Mutating an antibody Fv against a Micromonospora flavin reductase

The starting design is an antibody Fv that sits across loops and a neighbouring helical patch of a Micromonospora flavin reductase, whose sequence here may be a single domain. Every structure and binding effect described below is computed, not measured.

Target: MRPRRAIPHVAMRPLWRCRNCGAEWPCQPARLSLLAEYEGNRVSLLVYLGALAIEAEGQLRQLNPDHEVDLYGRFTHWARAR

Starting design: VH: EVKLEESGGGLVQPGGSMKLSCAASGFTFSNYTMDWVRQSPEKGLEWVAEIAIKSNNYAIHYAESVKGRFTVSRDDSKSSVYLQMNSLRAEDTGIYYCSGGYFAYWGQGTLVTVSA VL: QVVLTQSPGIMSASPGEKVTITCSASSSVSAHYWFQQKPGTSPKLWIYSESNLISGVPARFRGSGSGTSYSLTISRMEAEDAATYYCQQIYYYTTTFGGGTKLEIK

Backbone model:
Amino acid sequence: MRPRRAIPHVAMRPLWRCRNCGAEWPCQPARLSLLAEYEGNRVSLLVYLGALAIEAEGQLRQLNPDHEVDLYGRFTHWARAR
Amino acid sequence: EVKLEESGGGLVQPGGSMKLSCAASGFTFSNYTMDWVRQSPEKGLEWVAEIAIKSNNYAIHYAESVKGRFTVSRDDSKSSVYLQMNSLRAEDTGIYYCSGGYFAYWGQGTLVTVSA
Amino acid sequence: QVVLTQSPGIMSASPGEKVTITCSASSSVSAHYWFQQKPGTSPKLWIYSESNLISGVPARFRGSGSGTSYSLTISRMEAEDAATYYCQQIYYYTTTFGGGTKLEIK
């Protein structure tokens, strides 16, 4: 079997779904990648994710003003776990 | 207000070349992936090319039908995306749209006609 | 590789009639979108992420579905709803549009 090229799990702005799998971003592969990238630096990861949550909320509310989702929780809860 | 404006379309002979431009305003252009989509009566809407943002290494993808003939590029300092089209064929005829934010925003389109 | 098949290709509806347009995917997808296009204009994102209406889309529109089967429903047809509707999915390295459904007013 030929090895597949790496397929990035990046956010589709302004929709905030994963470009690869279509799941709500951060999808599980993106979460794992971020945890690995920020190993030993959990505070920096949480600051980064918090900033993205603010950006995402602004963009999603512009697309649909009735969009009520806990984006801060969605973006950060999995990164706070031990 | 988001605005996308395509230009550069026109009549061209088969085998010829043409470059399309799309100027964007009303958003932080460098944060958004940009796409080209074309439309014809025969094929409807057909995705052509995509160019990602700097943090995604400006990754580029093409539809198989245009790979090797078309080149997408962007210039973040000019808030512009481009489509260089070479070795044009009759089946490349259509309205070419610039689209941003994974199809959340569209321009008005520019007509490309490939005819002998 | 995903093929989107829309049904019907063309339909007419009287004012007040319920309209349903379907979009079948050749394999299961999780990101699905709808676009509206009127003659002489570009497509507009209409319904995103399966069921969310874009700002300004009338509440009579609804998107639903999952896996391989998606639909757009208009609870009460109005003359301004006459347009061509396209479904779309984004998956892997590709973006695929359905063939379109032209909705006409009777």

Heavy-chain residues carry the prefix H:, light-chain residues L:, and target residues none. Numbering is sequential along each chain.

In the target's loops, H:Y102 lies against M12 and R19, H:E50 forms a salt bridge with R19, and L:S49 and L:E50 engage R17. H:A104 rests on P14, while L:Y33 and L:Y48 cover L15. On the helical side, H:Y32 hydrogen-bonds to Q59 and L:S55 to the backbone of L63. Each variant is compared with the template, the best design so far, initially this one.

With H:Y102->L, predicted binding is weaker. The CDR-H3 tyrosine lies against M12 and R19, whereas the leucine variant has no reliable pose. Leucine keeps hydrophobicity but gives up the flat ring, which may suit methionine and arginine better.

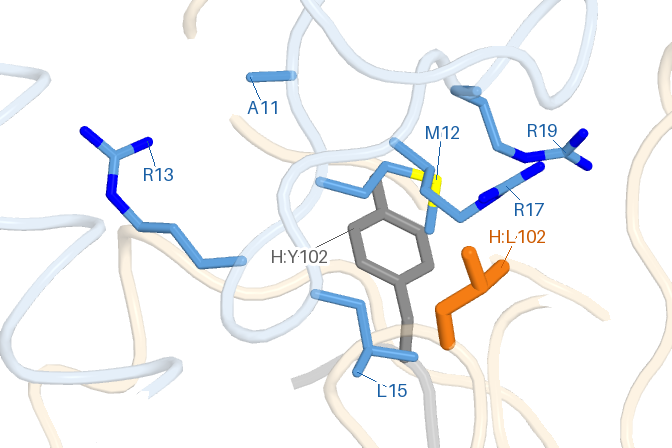
H:Y102->L near target M12, L15 and R19, with the old side chain gray, the new one orange and target residues blue. These views use one predicted model apiece and draw its polar contacts as dashes; only those that persist from model to model count as bonds in the text.

H:Y102->Q lowers predicted affinity. Glutamine keeps M12 but trades R19 for L15. Elsewhere, H:T33 reaches M12 and L:Y33 reaches R17, while L:Y48 loses its hydrogen bond to H67. The new contacts apparently do not make up for those lost.

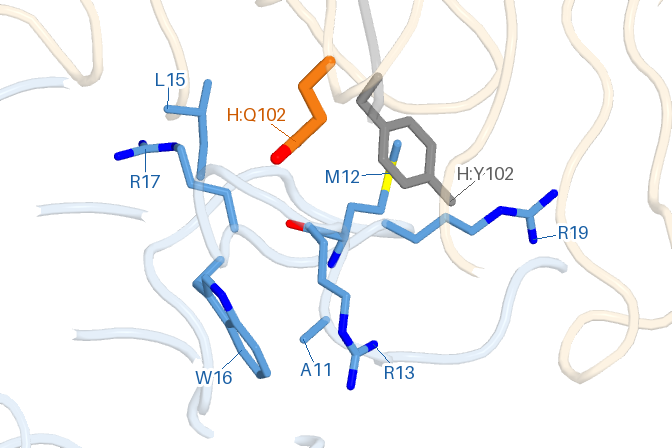
H:Y102->Q with target M12, L15, R17 and R19.

For H:Y102->S, the predicted effect is strongly negative. No dependable pose emerges. Serine retains a hydroxyl but is probably too short to cover M12 and R19 as the ring does.

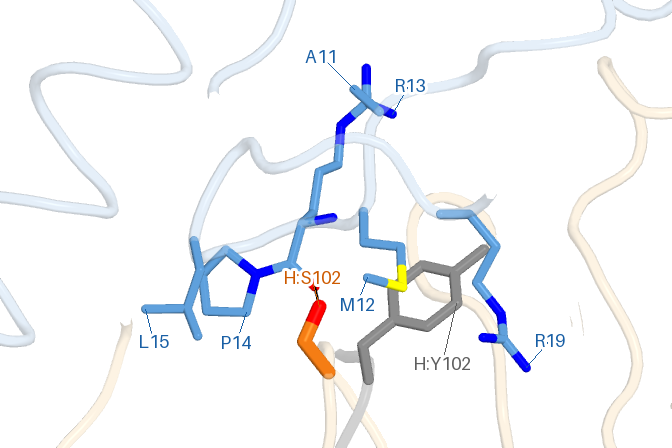
H:Y102->S beside target M12, R13 and R19.

L:S55->N is predicted to be harmless, with no gain either. Both residues at this CDR-L2 position touch P65 and make a backbone-to-backbone hydrogen bond with L63, a bond that needs no particular side chain. L:S49 loses its hydrogen bond to R17 at no evident cost. The template keeps serine.

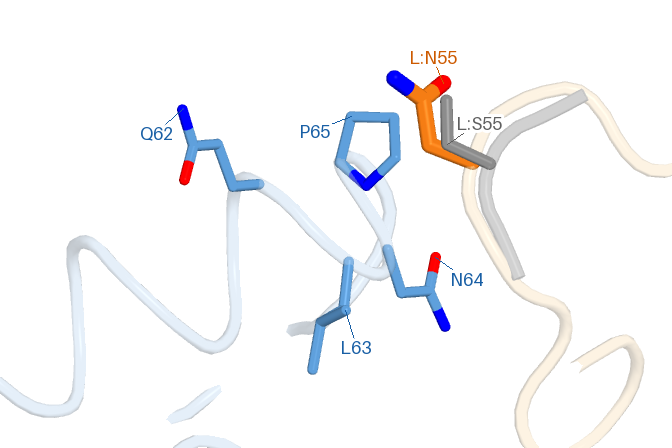
L:S55->N next to target L63, N64 and P65.

After L:T95->A, predicted affinity is about the same. The CDR-L3 threonine only grazes R19 and alanine makes no lasting contact, so there seems to be little to lose. The mutation is not kept.

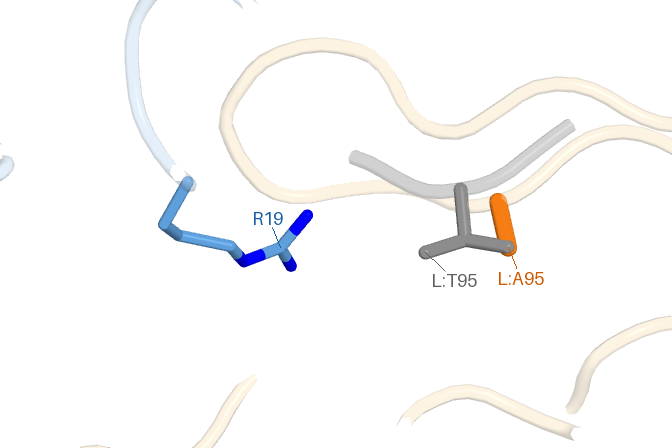
L:T95->A and target R19.

H:Y102->W is expected to hurt. The tyrosine's contacts with M12 and R19 give way to an uncertain pose. Aromatic character alone is evidently insufficient, perhaps because the larger indole fits poorly here.

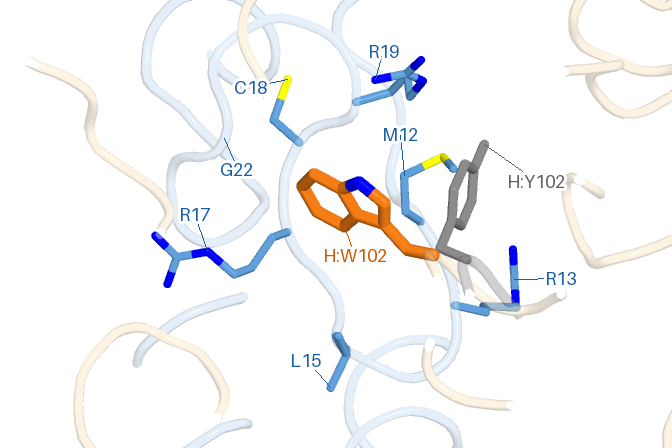
H:Y102->W among target M12, L15, R17 and R19.

Predicted affinity falls with H:Y102->P. This variant also lacks a trustworthy pose. Proline removes the ring that meets M12 and R19 and restricts the CDR-H3 backbone, and either change could be responsible. The starting design remains the template.

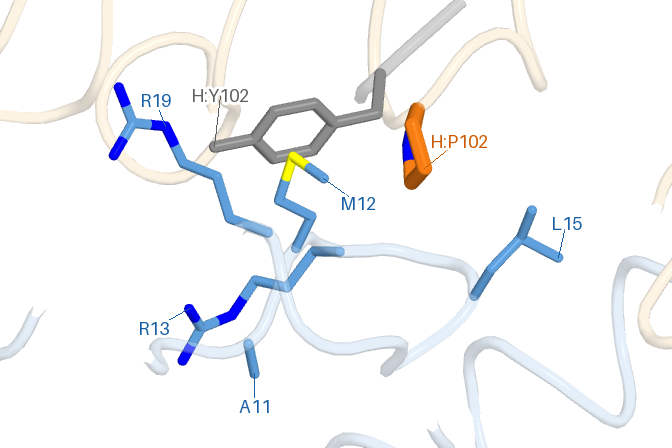
H:Y102->P near target M12, L15 and R19.

L:I90->V + L:Y93->R leaves predicted binding essentially unchanged. In CDR-L3, the smaller valine keeps M12 and also touches R19. Arginine stays against I7, as tyrosine does, but lacks its hydrogen bond to the A6 backbone. The mutations may each be neutral or may offset one another, and neither is carried forward.

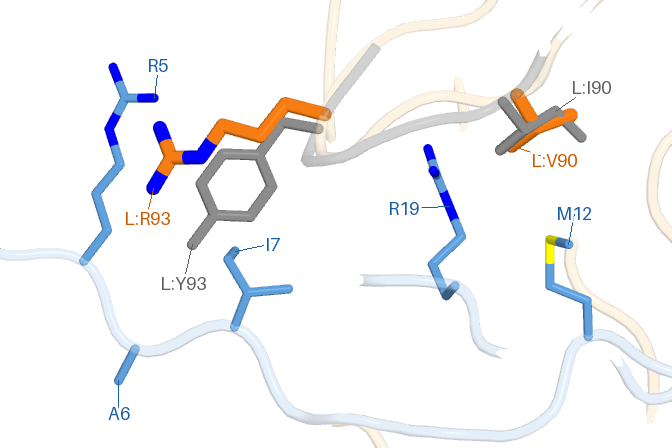
L:I90->V + L:Y93->R with target A6, I7, M12 and R19.

With L:N52->K, predicted binding is stronger. The CDR-L2 asparagine brushes N64 and H67, and lysine brushes only N64. The mutation adds length and positive charge at the rim of the interface, but the contacts do not explain the gain. This variant becomes the template.

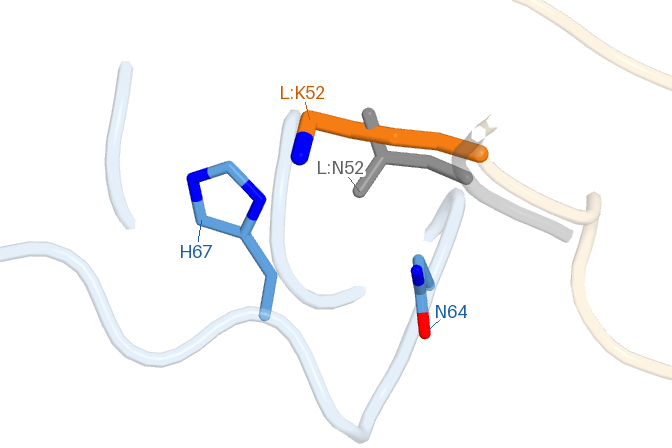
L:N52->K beside target N64 and H67.

The predicted effect of H:Y102->S + L:Y93->E is roughly neutral. Serine only skims M12, R13 and L15, and glutamate leaves I7 to graze R19. Around them, H:T33 gains M12, L:Y48 hydrogen-bonds to N64, L:S55 replaces L:I54 against L63, and L:I90 loses M12 and R19.

The same serine alone is predicted to be very harmful in the starting design, so its cost seems to depend on context. The glutamate, the inherited L:K52 or the rearranged contacts might compensate. The template is unchanged.

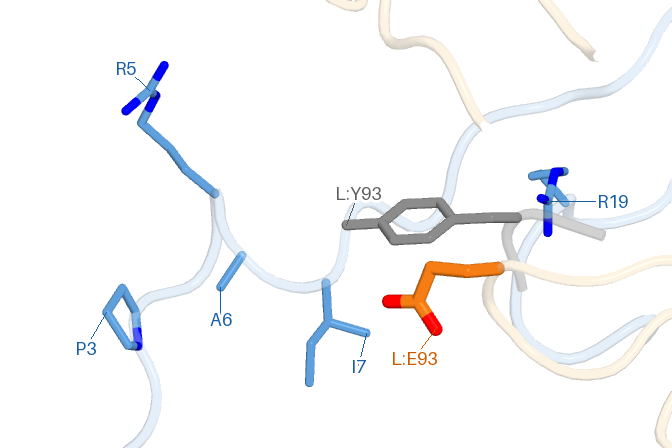
L:Y93->E, one of this variant's mutations, with target A6, I7 and R19.

H:Y32->W + H:G101->Y sharply lowers predicted affinity. In the template, H:Y32 of CDR-H1 lies on R13 and P14 and hydrogen-bonds to Q59, while H:G101 of CDR-H3 lightly touches R13, P14 and L15. The variant has no credible pose. Both mutations add bulk near the same target residues, so crowding is plausible, but this pair cannot assign the blame.

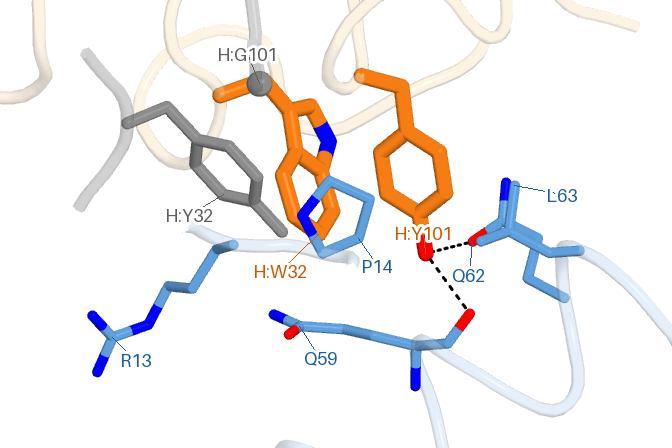
H:Y32->W + H:G101->Y near target R13, P14 and Q59.

Predicted affinity rises with H:N56->Q + L:Y93->E. The longer amide in CDR-H2 still rests on V10, and glutamate keeps the contact with I7. L:S55 gains packing against L63, while L:I90 loses R19. A negative charge could suit the target's arginine-rich N-terminal region, although no new salt bridge appears. Neither mutation is tested alone, so the credit belongs to the pair, and both enter the template.

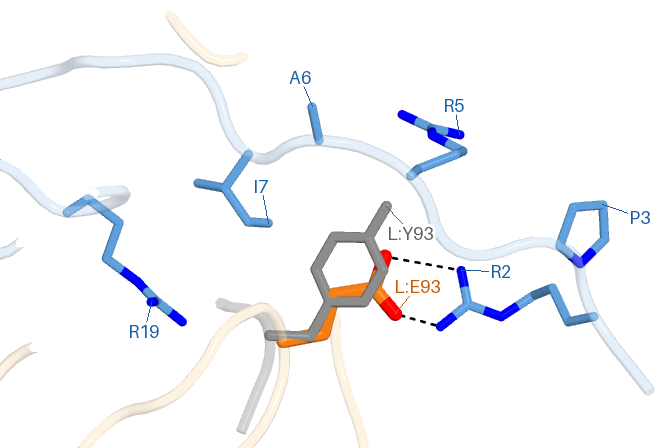
L:Y93->E, one of this variant's mutations, with target R2, R5, I7 and R19.

H:G101->V is predicted to be very harmful. Glycine just reaches R13 and P14, and with valine no pose can be trusted. There may be no room for a branched side chain, or CDR-H3 may need a backbone shape that glycine adopts most easily.

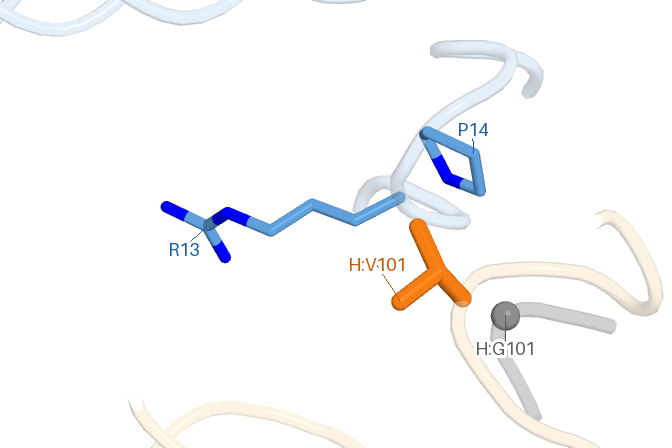
H:G101->V, laid onto the template's pose, beside target R13 and P14.

With H:G101->Y, predicted binding is much weaker. Glycine's light contact with R13 and P14 again gives way to an unreliable pose. This mutation could therefore account for the earlier result with H:Y32->W, leaving the tryptophan's own effect unknown. A residue that hardly touches the target can still be hard to replace.

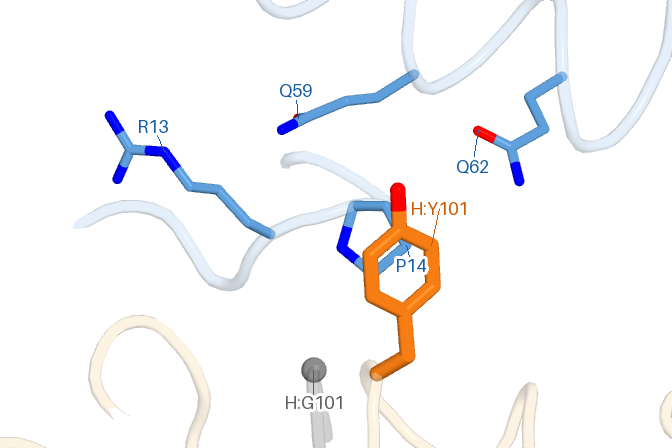
H:G101->Y near target R13, P14, Q59 and Q62.

L:K52->Y makes little difference to predicted affinity. Lysine grazes N64, whereas tyrosine settles against H67. L:Y48 gains L63 and a hydrogen bond to H67, and L:S30 gains a backbone hydrogen bond to R17. In exchange, L:S49 loses its bond to R17 and L:S55 its packing on L63. Since a neutral ring does about as well, lysine's charge seems unnecessary. The template retains lysine.

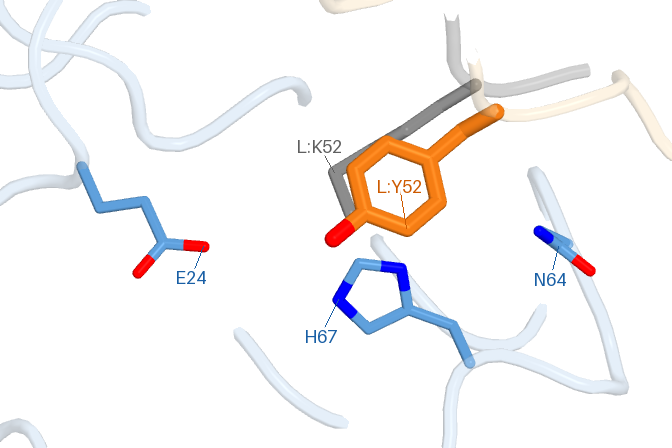
L:K52->Y with target E24, N64 and H67.

L:Y92->D is expected neither to help nor to hurt. Aspartate gives up the tyrosine's packing on R4 but preserves the backbone hydrogen bond to R19. The ring may matter little at this CDR-L3 position, or a negative charge near several arginines may repay its loss. Tyrosine stays.

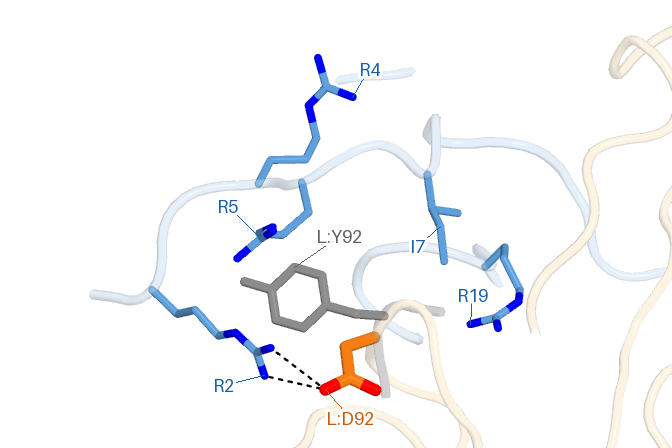
L:Y92->D near target R2, R4, R5 and R19.

For H:N31->M + H:Y32->N, predicted affinity falls steeply. Methionine packs against R13, where H:N31 only skims R13 and E55. Asparagine at H:32, however, loses P14 and the hydrogen bond to Q59, and merely brushes R13. H:Y105 also loses P14, and L:Y48 replaces L:S55 against L63. Removing the tyrosine is the likelier cause, though the two mutations are not separated.

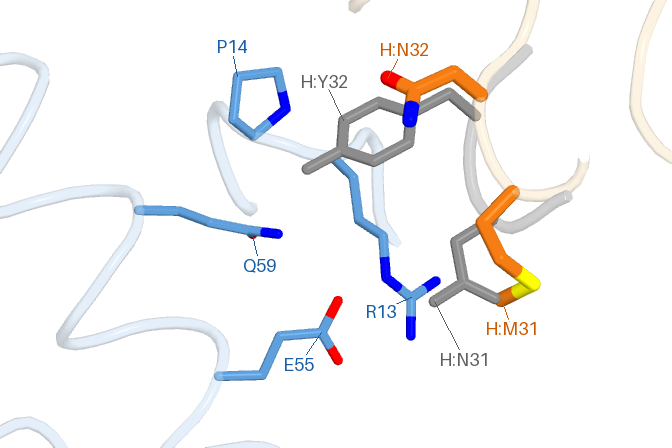
H:N31->M + H:Y32->N with target R13, P14, E55 and Q59.

H:A104->V is expected to help. The CDR-H3 alanine touches only P14, while valine also reaches L15 and L63. Its two extra methyl groups plausibly fill a hydrophobic space where the target's loop meets its helix. This variant becomes the template and is the best design overall.

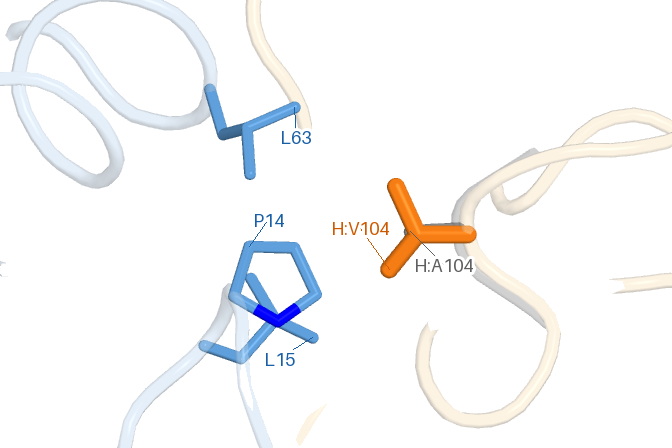
H:A104->V against target P14, L15 and L63.

Final design: VH: EVKLEESGGGLVQPGGSMKLSCAASGFTFSNYTMDWVRQSPEKGLEWVAEIAIKSQNYAIHYAESVKGRFTVSRDDSKSSVYLQMNSLRAEDTGIYYCSGGYFVYWGQGTLVTVSA VL: QVVLTQSPGIMSASPGEKVTITCSASSSVSAHYWFQQKPGTSPKLWIYSESKLISGVPARFRGSGSGTSYSLTISRMEAEDAATYYCQQIYYETTTFGGGTKLEIK

It carries H:N56->Q + H:A104->V + L:N52->K + L:Y93->E. Its predicted binding is much stronger than that of the starting design, although the modelled interface is only moderately certain.

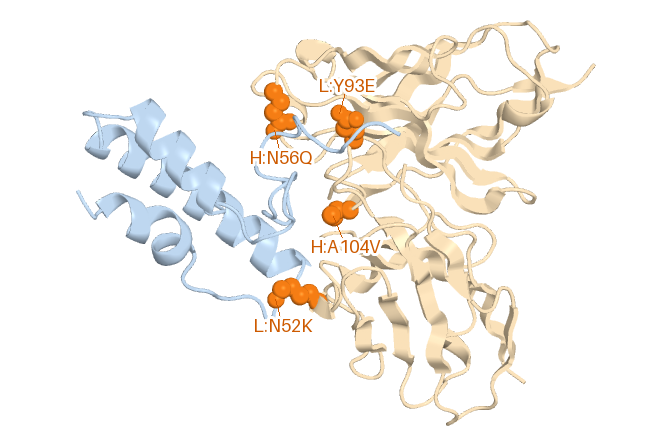
The whole final complex, with the target pale blue, the binder pale orange and side chains that differ from the start as orange spheres.

The predictions favor a binder that covers the target's loop from M12 to R19 and reaches the helical Q59 and L63. Valine at H:104 suits the nonpolar patch of P14, L15 and L63, with L:Y33 and L:Y48 also on L15. Tyrosine is preferred at H:102, against M12 and R19: every single replacement tried weakens predicted binding, though serine is tolerated in one combination. Tyrosine also seems worth keeping at H:32, where it joins R13, P14 and Q59. H:101 is best left as glycine.

R19 is further held by a salt bridge from H:E50, whose acid is never varied, and by backbone hydrogen bonds from L:I90, L:Y91 and L:Y92. Positions that bond through their backbone, such as L:55 and L:92, accept the substitutions tried. At the edges, the predictions favor lysine or tyrosine at L:52, and glutamine at H:56 together with glutamate at L:93. They argue most strongly against adding bulk at H:101, shrinking H:Y102 to serine on its own, and replacing H:N31 and H:Y32 with methionine and asparagine.